Designing an antibody against a DUF433 protein

The target is a bacterial DUF433 domain-containing protein: MTDLRERITVEEGKGGGKPCIRVMRIRVMDILDMMAGGMAPEQILEDFPYLEREDITASLACAALAVNAPAHAIAVTPAA

The binder is an antibody Fv, starting from: VH: QVQLQETGGGLVQPGGSMKISCVTSGFSFSKEGMSWVRQSPGKGLEWVAEINPKKLSFTTYYAPSVKGRFTVSRDDSQNMVYLQMNNLRAEDTGIYYCAQREISDLALKYWGQGTTVTVSS VL: DIVLTQTPLTLPVSPGQRATISCRASQSLSKYNKNFINWYQQKPGQPPKLLVHAASKLASGVPARFSGSGSGTDFTLTIHPVEPEDFATYYCQQIDAYLDTFGGGTKLEIK

This is the structural model for those sequences.
Amino acid sequence: MTDLRERITVEEGKGGGKPCIRVMRIRVMDILDMMAGGMAPEQILEDFPYLEREDITASLACAALAVNAPAHAIAVTPAA
Amino acid sequence: QVQLQETGGGLVQPGGSMKISCVTSGFSFSKEGMSWVRQSPGKGLEWVAEINPKKLSFTTYYAPSVKGRFTVSRDDSQNMVYLQMNNLRAEDTGIYYCAQREISDLALKYWGQGTTVTVSS
Amino acid sequence: DIVLTQTPLTLPVSPGQRATISCRASQSLSKYNKNFINWYQQKPGQPPKLLVHAASKLASGVPARFSGSGSGTDFTLTIHPVEPEDFATYYCQQIDAYLDTFGGGTKLEIK
Repeated sequence: MTDLRERITVEEGKGGGKPCIRVMRIRVMDILDMMAGGMAPEQILEDFPYLEREDITASLACAALAVNAPAHAIAVTPAA
Repeated sequence: QVQLQETGGGLVQPGGSMKISCVTSGFSFSKEGMSWVRQSPGKGLEWVAEINPKKLSFTTYYAPSVKGRFTVSRDDSQNMVYLQMNNLRAEDTGIYYCAQREISDLALKYWGQGTTVTVSS
Repeated sequence: DIVLTQTPLTLPVSPGQRATISCRASQSLSKYNKNFINWYQQKPGQPPKLLVHAASKLASGVPARFSGSGSGTDFTLTIHPVEPEDFATYYCQQIDAYLDTFGGGTKLEIK
């Protein structure tokens, strides 16, 4: 399992305070958005050659931890 | 062929504001990052701010020395990048270069000639 | 912040000789089998010009007499043979997700 502390940071003033890949000015959510838009990990690595597959894995792990927190922020739903 | 041209520098009082601009041509501006780097005799080269391309949601990054005072922005329809500088200080004095951040190798590949900002009473 | 220390500050050489410029980082710049360091040349009244990226890869149009090497915290730019047009100031730059930093520069001077 990739150690998130090695690859993911949260710092005020970088990426709006959102989790970022430590080596790049790329947020975890940028990785997730590209994948949700249909990019395979291999395509992402071609577009951003300084990323490694472990950065994508770390982004997914970060997202998994966020959704496993108390779900009220994500599953607060649909009053409207 | 590739050109970057900064404009808008000049003399400004401490605490004042200034906006500098950079117009570009000859490369795929919309696909690349853009940085501002300044240079002064006392501090040498100092990276100041950067804005990512649309694919990375135009996210912005700032050196600690300017965070909260400077705002970088871009207009992809005009191939322009801007730096709004507020609450200027004497230590902001220098030559301001715009430079293209090449996404594929992270280098500052193309640089403009610079515009001089002088913060003085 | 990563501090880059360049040595020497001034390097007198004669044309035809070898110049070796050092850049030492306060933290490793070698990550994921890549080196996050670039080299730039700057002549008076001109912007910096990219010479080397990823520690050792020459930018387009840069003569083969320039070479970069190193890993970890220690990196070198070598010019051999030095030509008259090479007298300039050279800067190393590290890249990370937080902050770019530059070395203080090495001025290559005619001996």

The target site spans a loop from R22 to R27, a patch formed by F48, P49 and Y50, and nearby acids such as D30 and E52. Antibody residues are marked heavy-chain or light-chain and numbered sequentially along each chain; unmarked residues are the target's. All structures and binding outcomes here are computed, not measured. Each mutant is compared with the parent sequence, the best design so far.

1. Is it true that light-chain K34→W would leave binding unaffected? No, binding is predicted to rise. The CDR-L1 lysine touches Y50 and hydrogen-bonds to the P49 backbone. Tryptophan gives up that bond but rests against both rings, which probably suit its broad, flat surface. This mutant becomes the parent sequence.

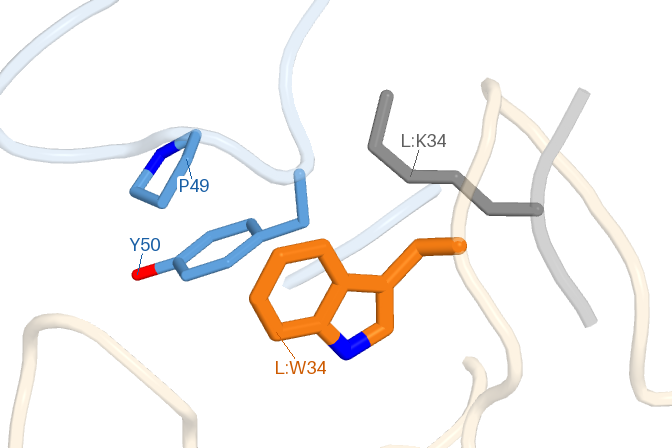
Light-chain K34→W beside P49 and Y50, with the old side chain gray, the new one orange and target residues blue. Dashes in these pictures mark polar contacts in a single prediction; the text goes by what most predictions agree on, which may be fewer bonds.

2. Does heavy-chain E50→W + I103→V gain or lose affinity? It loses predicted affinity. Valine keeps isoleucine's contact with F48 and backbone hydrogen bond to Y50. Tryptophan lies against R25 but cannot form the CDR-H2 glutamate's salt bridge, the likelier cause of the loss.

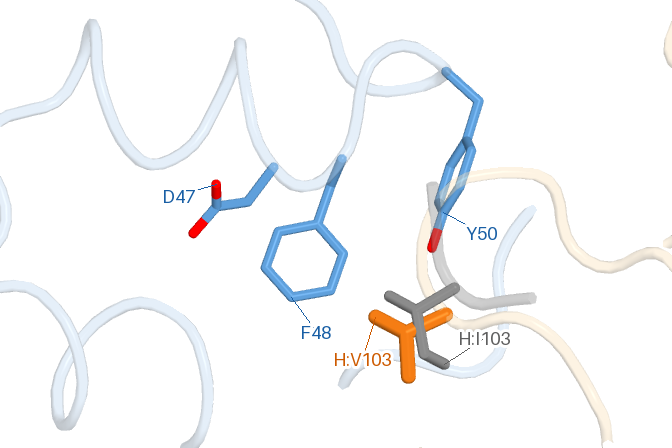
Heavy-chain I103→V with D47, F48 and Y50.

3. Should I expect heavy-chain N52→W to leave binding intact? Yes, it is modelled as about the same. A hydrogen bond to the R25 backbone gives way to contact with R25 and I26, while heavy-chain K55 loses its D47 salt bridge. Gains and losses may cancel, and the parent sequence stays.

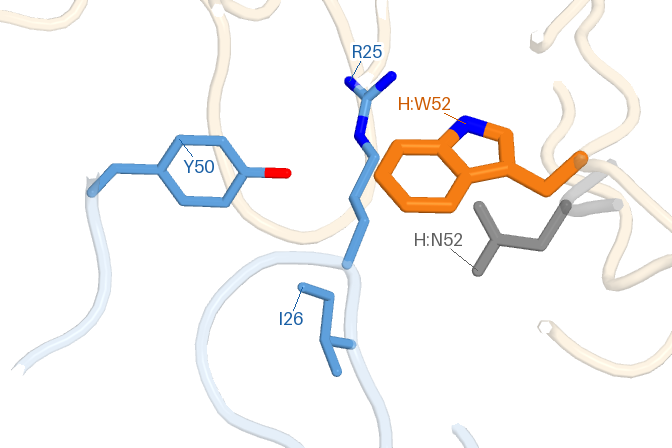
Heavy-chain N52→W with R25, I26 and Y50.

4. Does heavy-chain E50→D + R101→W strengthen binding? No, predicted binding gets weaker. The shorter aspartate still pairs with R25. Tryptophan removes a positive charge near R25 but finds no steady target contact, and heavy-chain K55 slips off M34 and F48. Either replacement could be responsible.

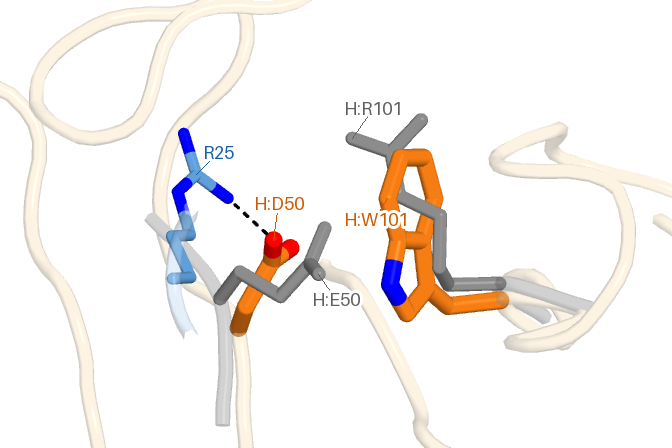
Heavy-chain E50→D + R101→W with R25.

5. How does heavy-chain E50→Q + light-chain N33→F fare? Predicted binding is impaired. Glutamine reduces the R25 salt bridge to a neutral hydrogen bond. The asparagine only grazes P49, Y50 and E52, and phenylalanine grazes just E52. The lost charge pairing seems the stronger explanation.

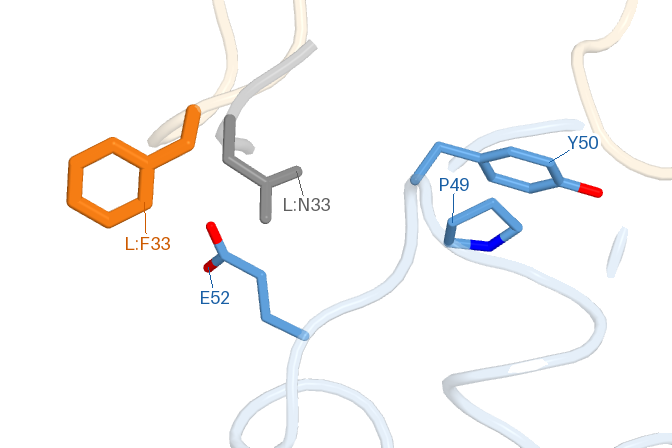
Light-chain N33→F with P49, Y50 and E52.

6. Would heavy-chain L106→Y + light-chain D100→M leave binding unaffected? No, predicted binding drops sharply. In the parent sequence, the leucine touches Y50 and the aspartate forms a salt bridge with R25. The mutant cannot be placed reliably on the target, so its contacts are unknown. Crowding by tyrosine, loss of the acid, or both may be responsible.

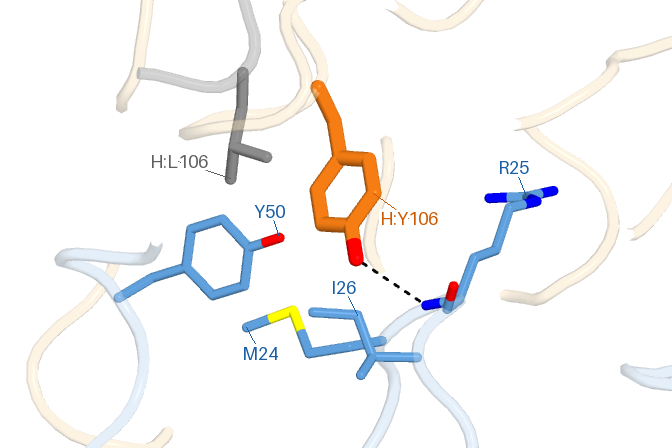
Heavy-chain L106→Y with M24, R25, I26 and Y50.

7. Does heavy-chain K55→I + light-chain Y32→K gain or lose affinity? It gains predicted affinity. Isoleucine keeps the M34 contact but gives up F48 and the D47 salt bridge. In CDR-L1, a tyrosine against R7 and E52 becomes a lysine that pairs with E54 and hydrogen-bonds to the E52 backbone. Positive charge plausibly suits this acidic edge, though neither replacement is tested alone. Both enter the parent sequence.

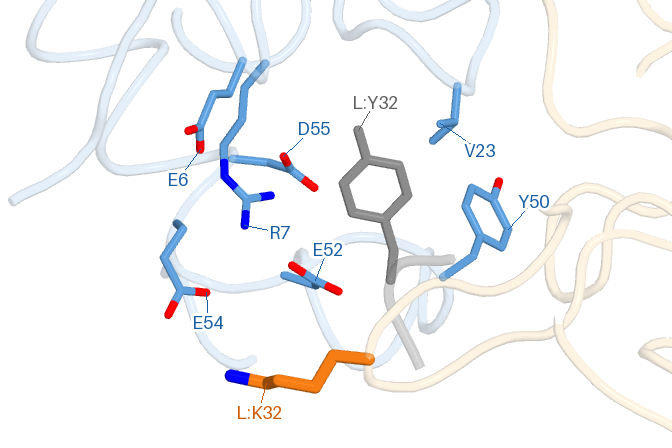
Light-chain Y32→K with nearby residues including R7, E52 and E54.

8. Should I expect heavy-chain I103→M + light-chain D96→Y to change binding? Yes, for the better, according to the prediction. Methionine keeps the backbone bond to Y50 but loses F48. Tyrosine settles against V23, which aspartate only brushes, and light-chain K31 gains a salt bridge with E52. Covering the nonpolar valine may help, but the credit cannot be divided. Both replacements are carried forward.

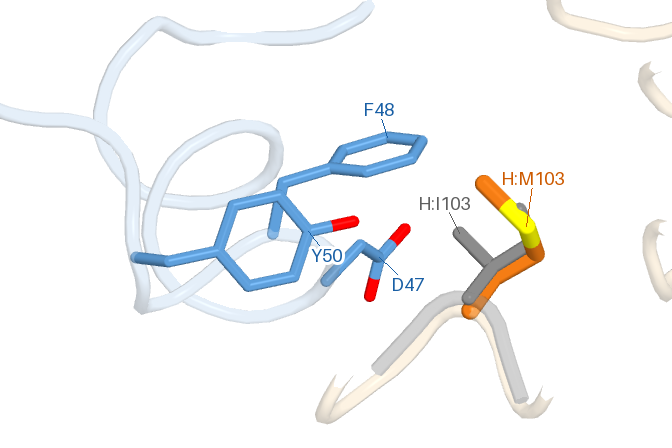
Heavy-chain I103→M with D47, F48 and Y50.

9. Does heavy-chain R101→T strengthen binding? No, predicted binding gets much weaker. Threonine removes the like charge beside R25 and has no steady target contact, which does not explain the loss. Heavy-chain L56 also leaves I26, and heavy-chain Y61 leaves K14. Perhaps this CDR-H3 arginine helps hold the antibody's loops in shape.

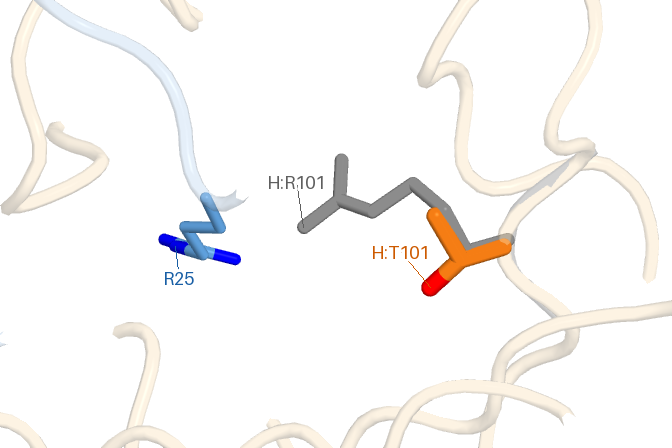
Heavy-chain R101→T with R25.

10. What is the outcome of heavy-chain M103→I + light-chain D100→E? Modelled binding is impaired. Restoring isoleucine recovers the F48 contact, and glutamate keeps the R25 salt bridge while lying closer against that arginine. However, light-chain K31 loses its contact with R22 and its E52 salt bridge, so local gains may come at a cost elsewhere.

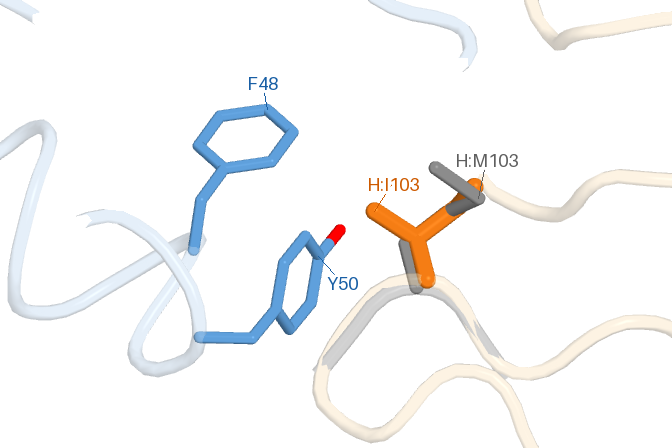
Heavy-chain M103→I with F48 and Y50.

11. Is it true that light-chain N35→D + D100→E would leave binding unaffected? No, it is expected to drop. Neither asparagine nor aspartate at light-chain position 35 touches the target steadily, and glutamate again pairs with R25. Heavy-chain K67 loses its hydrogen bond to the G13 backbone, but the contacts offer no clear cause.

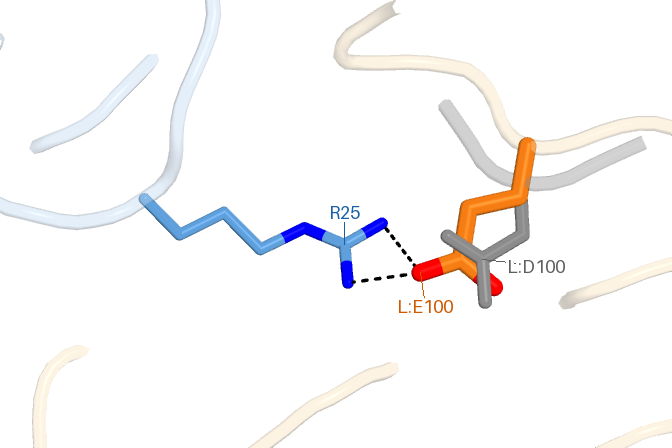
Light-chain D100→E with R25.

12. Does light-chain D100→E alone gain or lose affinity? It loses predicted affinity. The R25 salt bridge survives, but light-chain A97 loses contact with V23, and light-chain Y98 loses its backbone bond to V23 and its packing against R25. The longer acid may nudge CDR-L3 out of position, and could account for the previous two losses too.

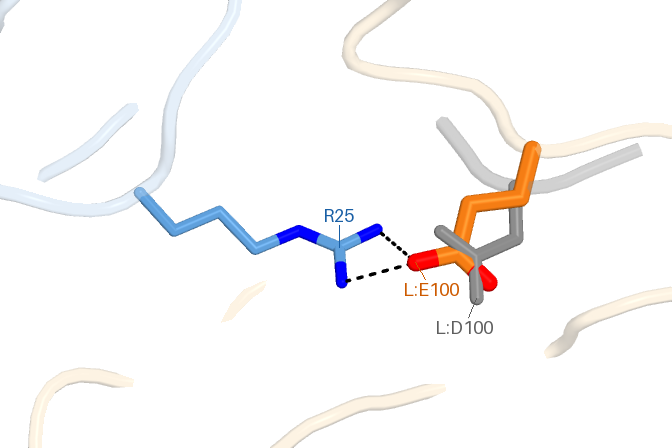
Light-chain D100→E with R25.

13. Should I expect light-chain K31→D + D100→E to change binding? No, predicted binding stays about intact. Aspartate trades lysine's E52 salt bridge for one with R22 and removes a like charge near R7. Glutamate still pairs with R25. Since glutamate alone is unfavorable, the charge reversal appears to compensate. The parent sequence stays.

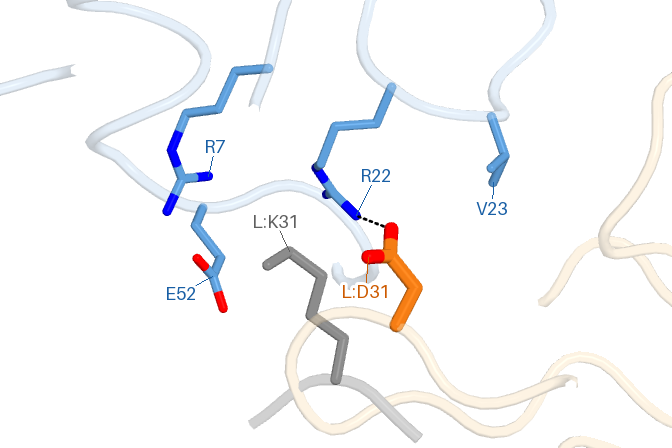
Light-chain K31→D with R7, R22, V23 and E52.

14. Does heavy-chain L56→G + light-chain Y98→S strengthen binding? No, computed binding gets far weaker, and the antibody shifts on the target. Leucine nestles among I26, D30 and F48, whereas glycine merely skims D30. Serine keeps tyrosine's backbone bond to R25 but loses the one to V23, along with packing against K14 and R25. Both large side chains probably help seat the antibody.

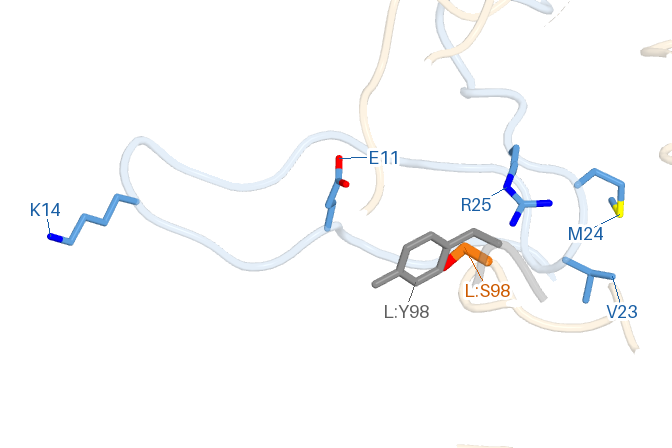
Light-chain Y98→S with E11, K14, V23, M24 and R25.

15. How does heavy-chain M103→V + light-chain K31→D fare? Predicted binding is impaired. Valine reaches F48 and keeps the Y50 backbone bond, while aspartate again swaps E52 for R22. Light-chain K32 loses its E54 salt bridge. That also happens in mutant 13, so valine may be the liability, though it is not tested alone.

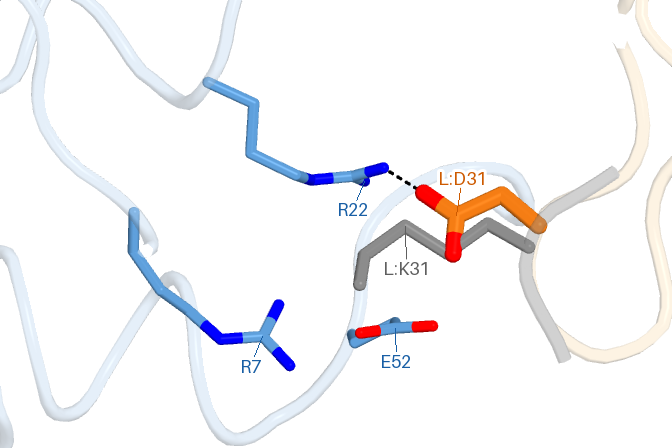
Light-chain K31→D with R7, R22 and E52.

16. Would light-chain Y96→L + D100→S leave binding unaffected? No, it is predicted to drop. Leucine still covers V23, but serine has no charge and hardly reaches R25. Losing that salt bridge is the likely cause, although light-chain K31 also loses its pairing with E52.

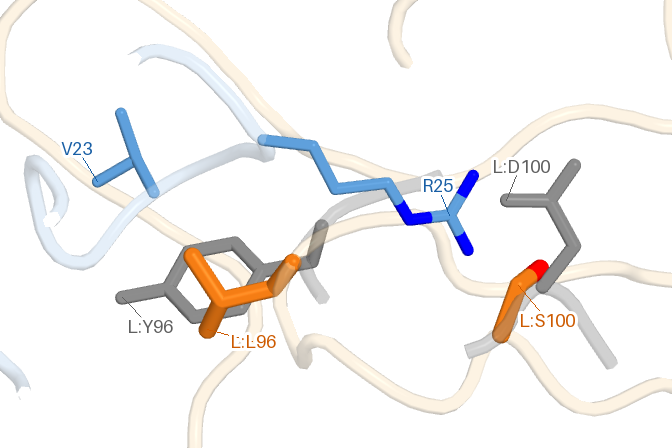
Light-chain Y96→L + D100→S with V23 and R25.

The best design is mutant 8, carrying heavy-chain K55→I + I103→M and light-chain Y32→K + K34→W + D96→Y. It is predicted to bind far better than the start, with moderate confidence in the modelled interface: VH: QVQLQETGGGLVQPGGSMKISCVTSGFSFSKEGMSWVRQSPGKGLEWVAEINPKILSFTTYYAPSVKGRFTVSRDDSQNMVYLQMNNLRAEDTGIYYCAQREMSDLALKYWGQGTTVTVSS VL: DIVLTQTPLTLPVSPGQRATISCRASQSLSKKNWNFINWYQQKPGQPPKLLVHAASKLASGVPARFSGSGSGTDFTLTIHPVEPEDFATYYCQQIYAYLDTFGGGTKLEIK

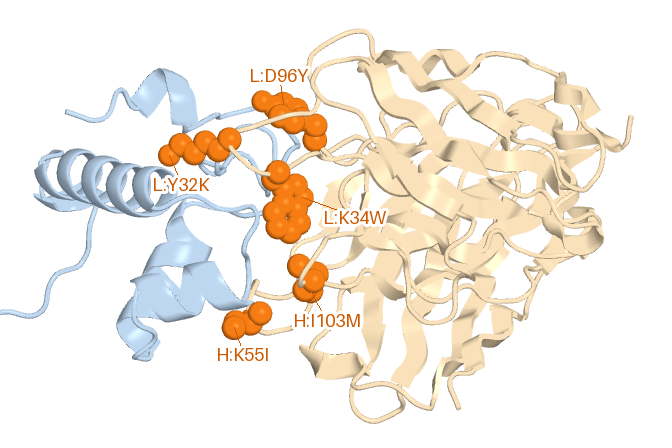
The final complex, with the target pale blue, the binder pale orange and side chains that differ from the start as orange spheres.

What does this target want from a binder? The predictions favor surrounding R25 with acids of the right length, heavy-chain E50 and light-chain D100, alongside the aromatic heavy-chain W47, heavy-chain Y61 and light-chain Y98. They favor bulky side chains on nonpolar surfaces: light-chain W34 on P49 and Y50, light-chain Y96 on V23, and heavy-chain L56 among I26 and F48. Lysines at light-chain positions 31 and 32 appear to suit E52 and E54. Much of this evidence comes from paired replacements.

The predictions argue against neutralizing either acid at R25, lengthening light-chain D100 on its own, or shrinking heavy-chain L56 and light-chain Y98 together. They also favor keeping heavy-chain R101, even though its charge looks misplaced beside R25.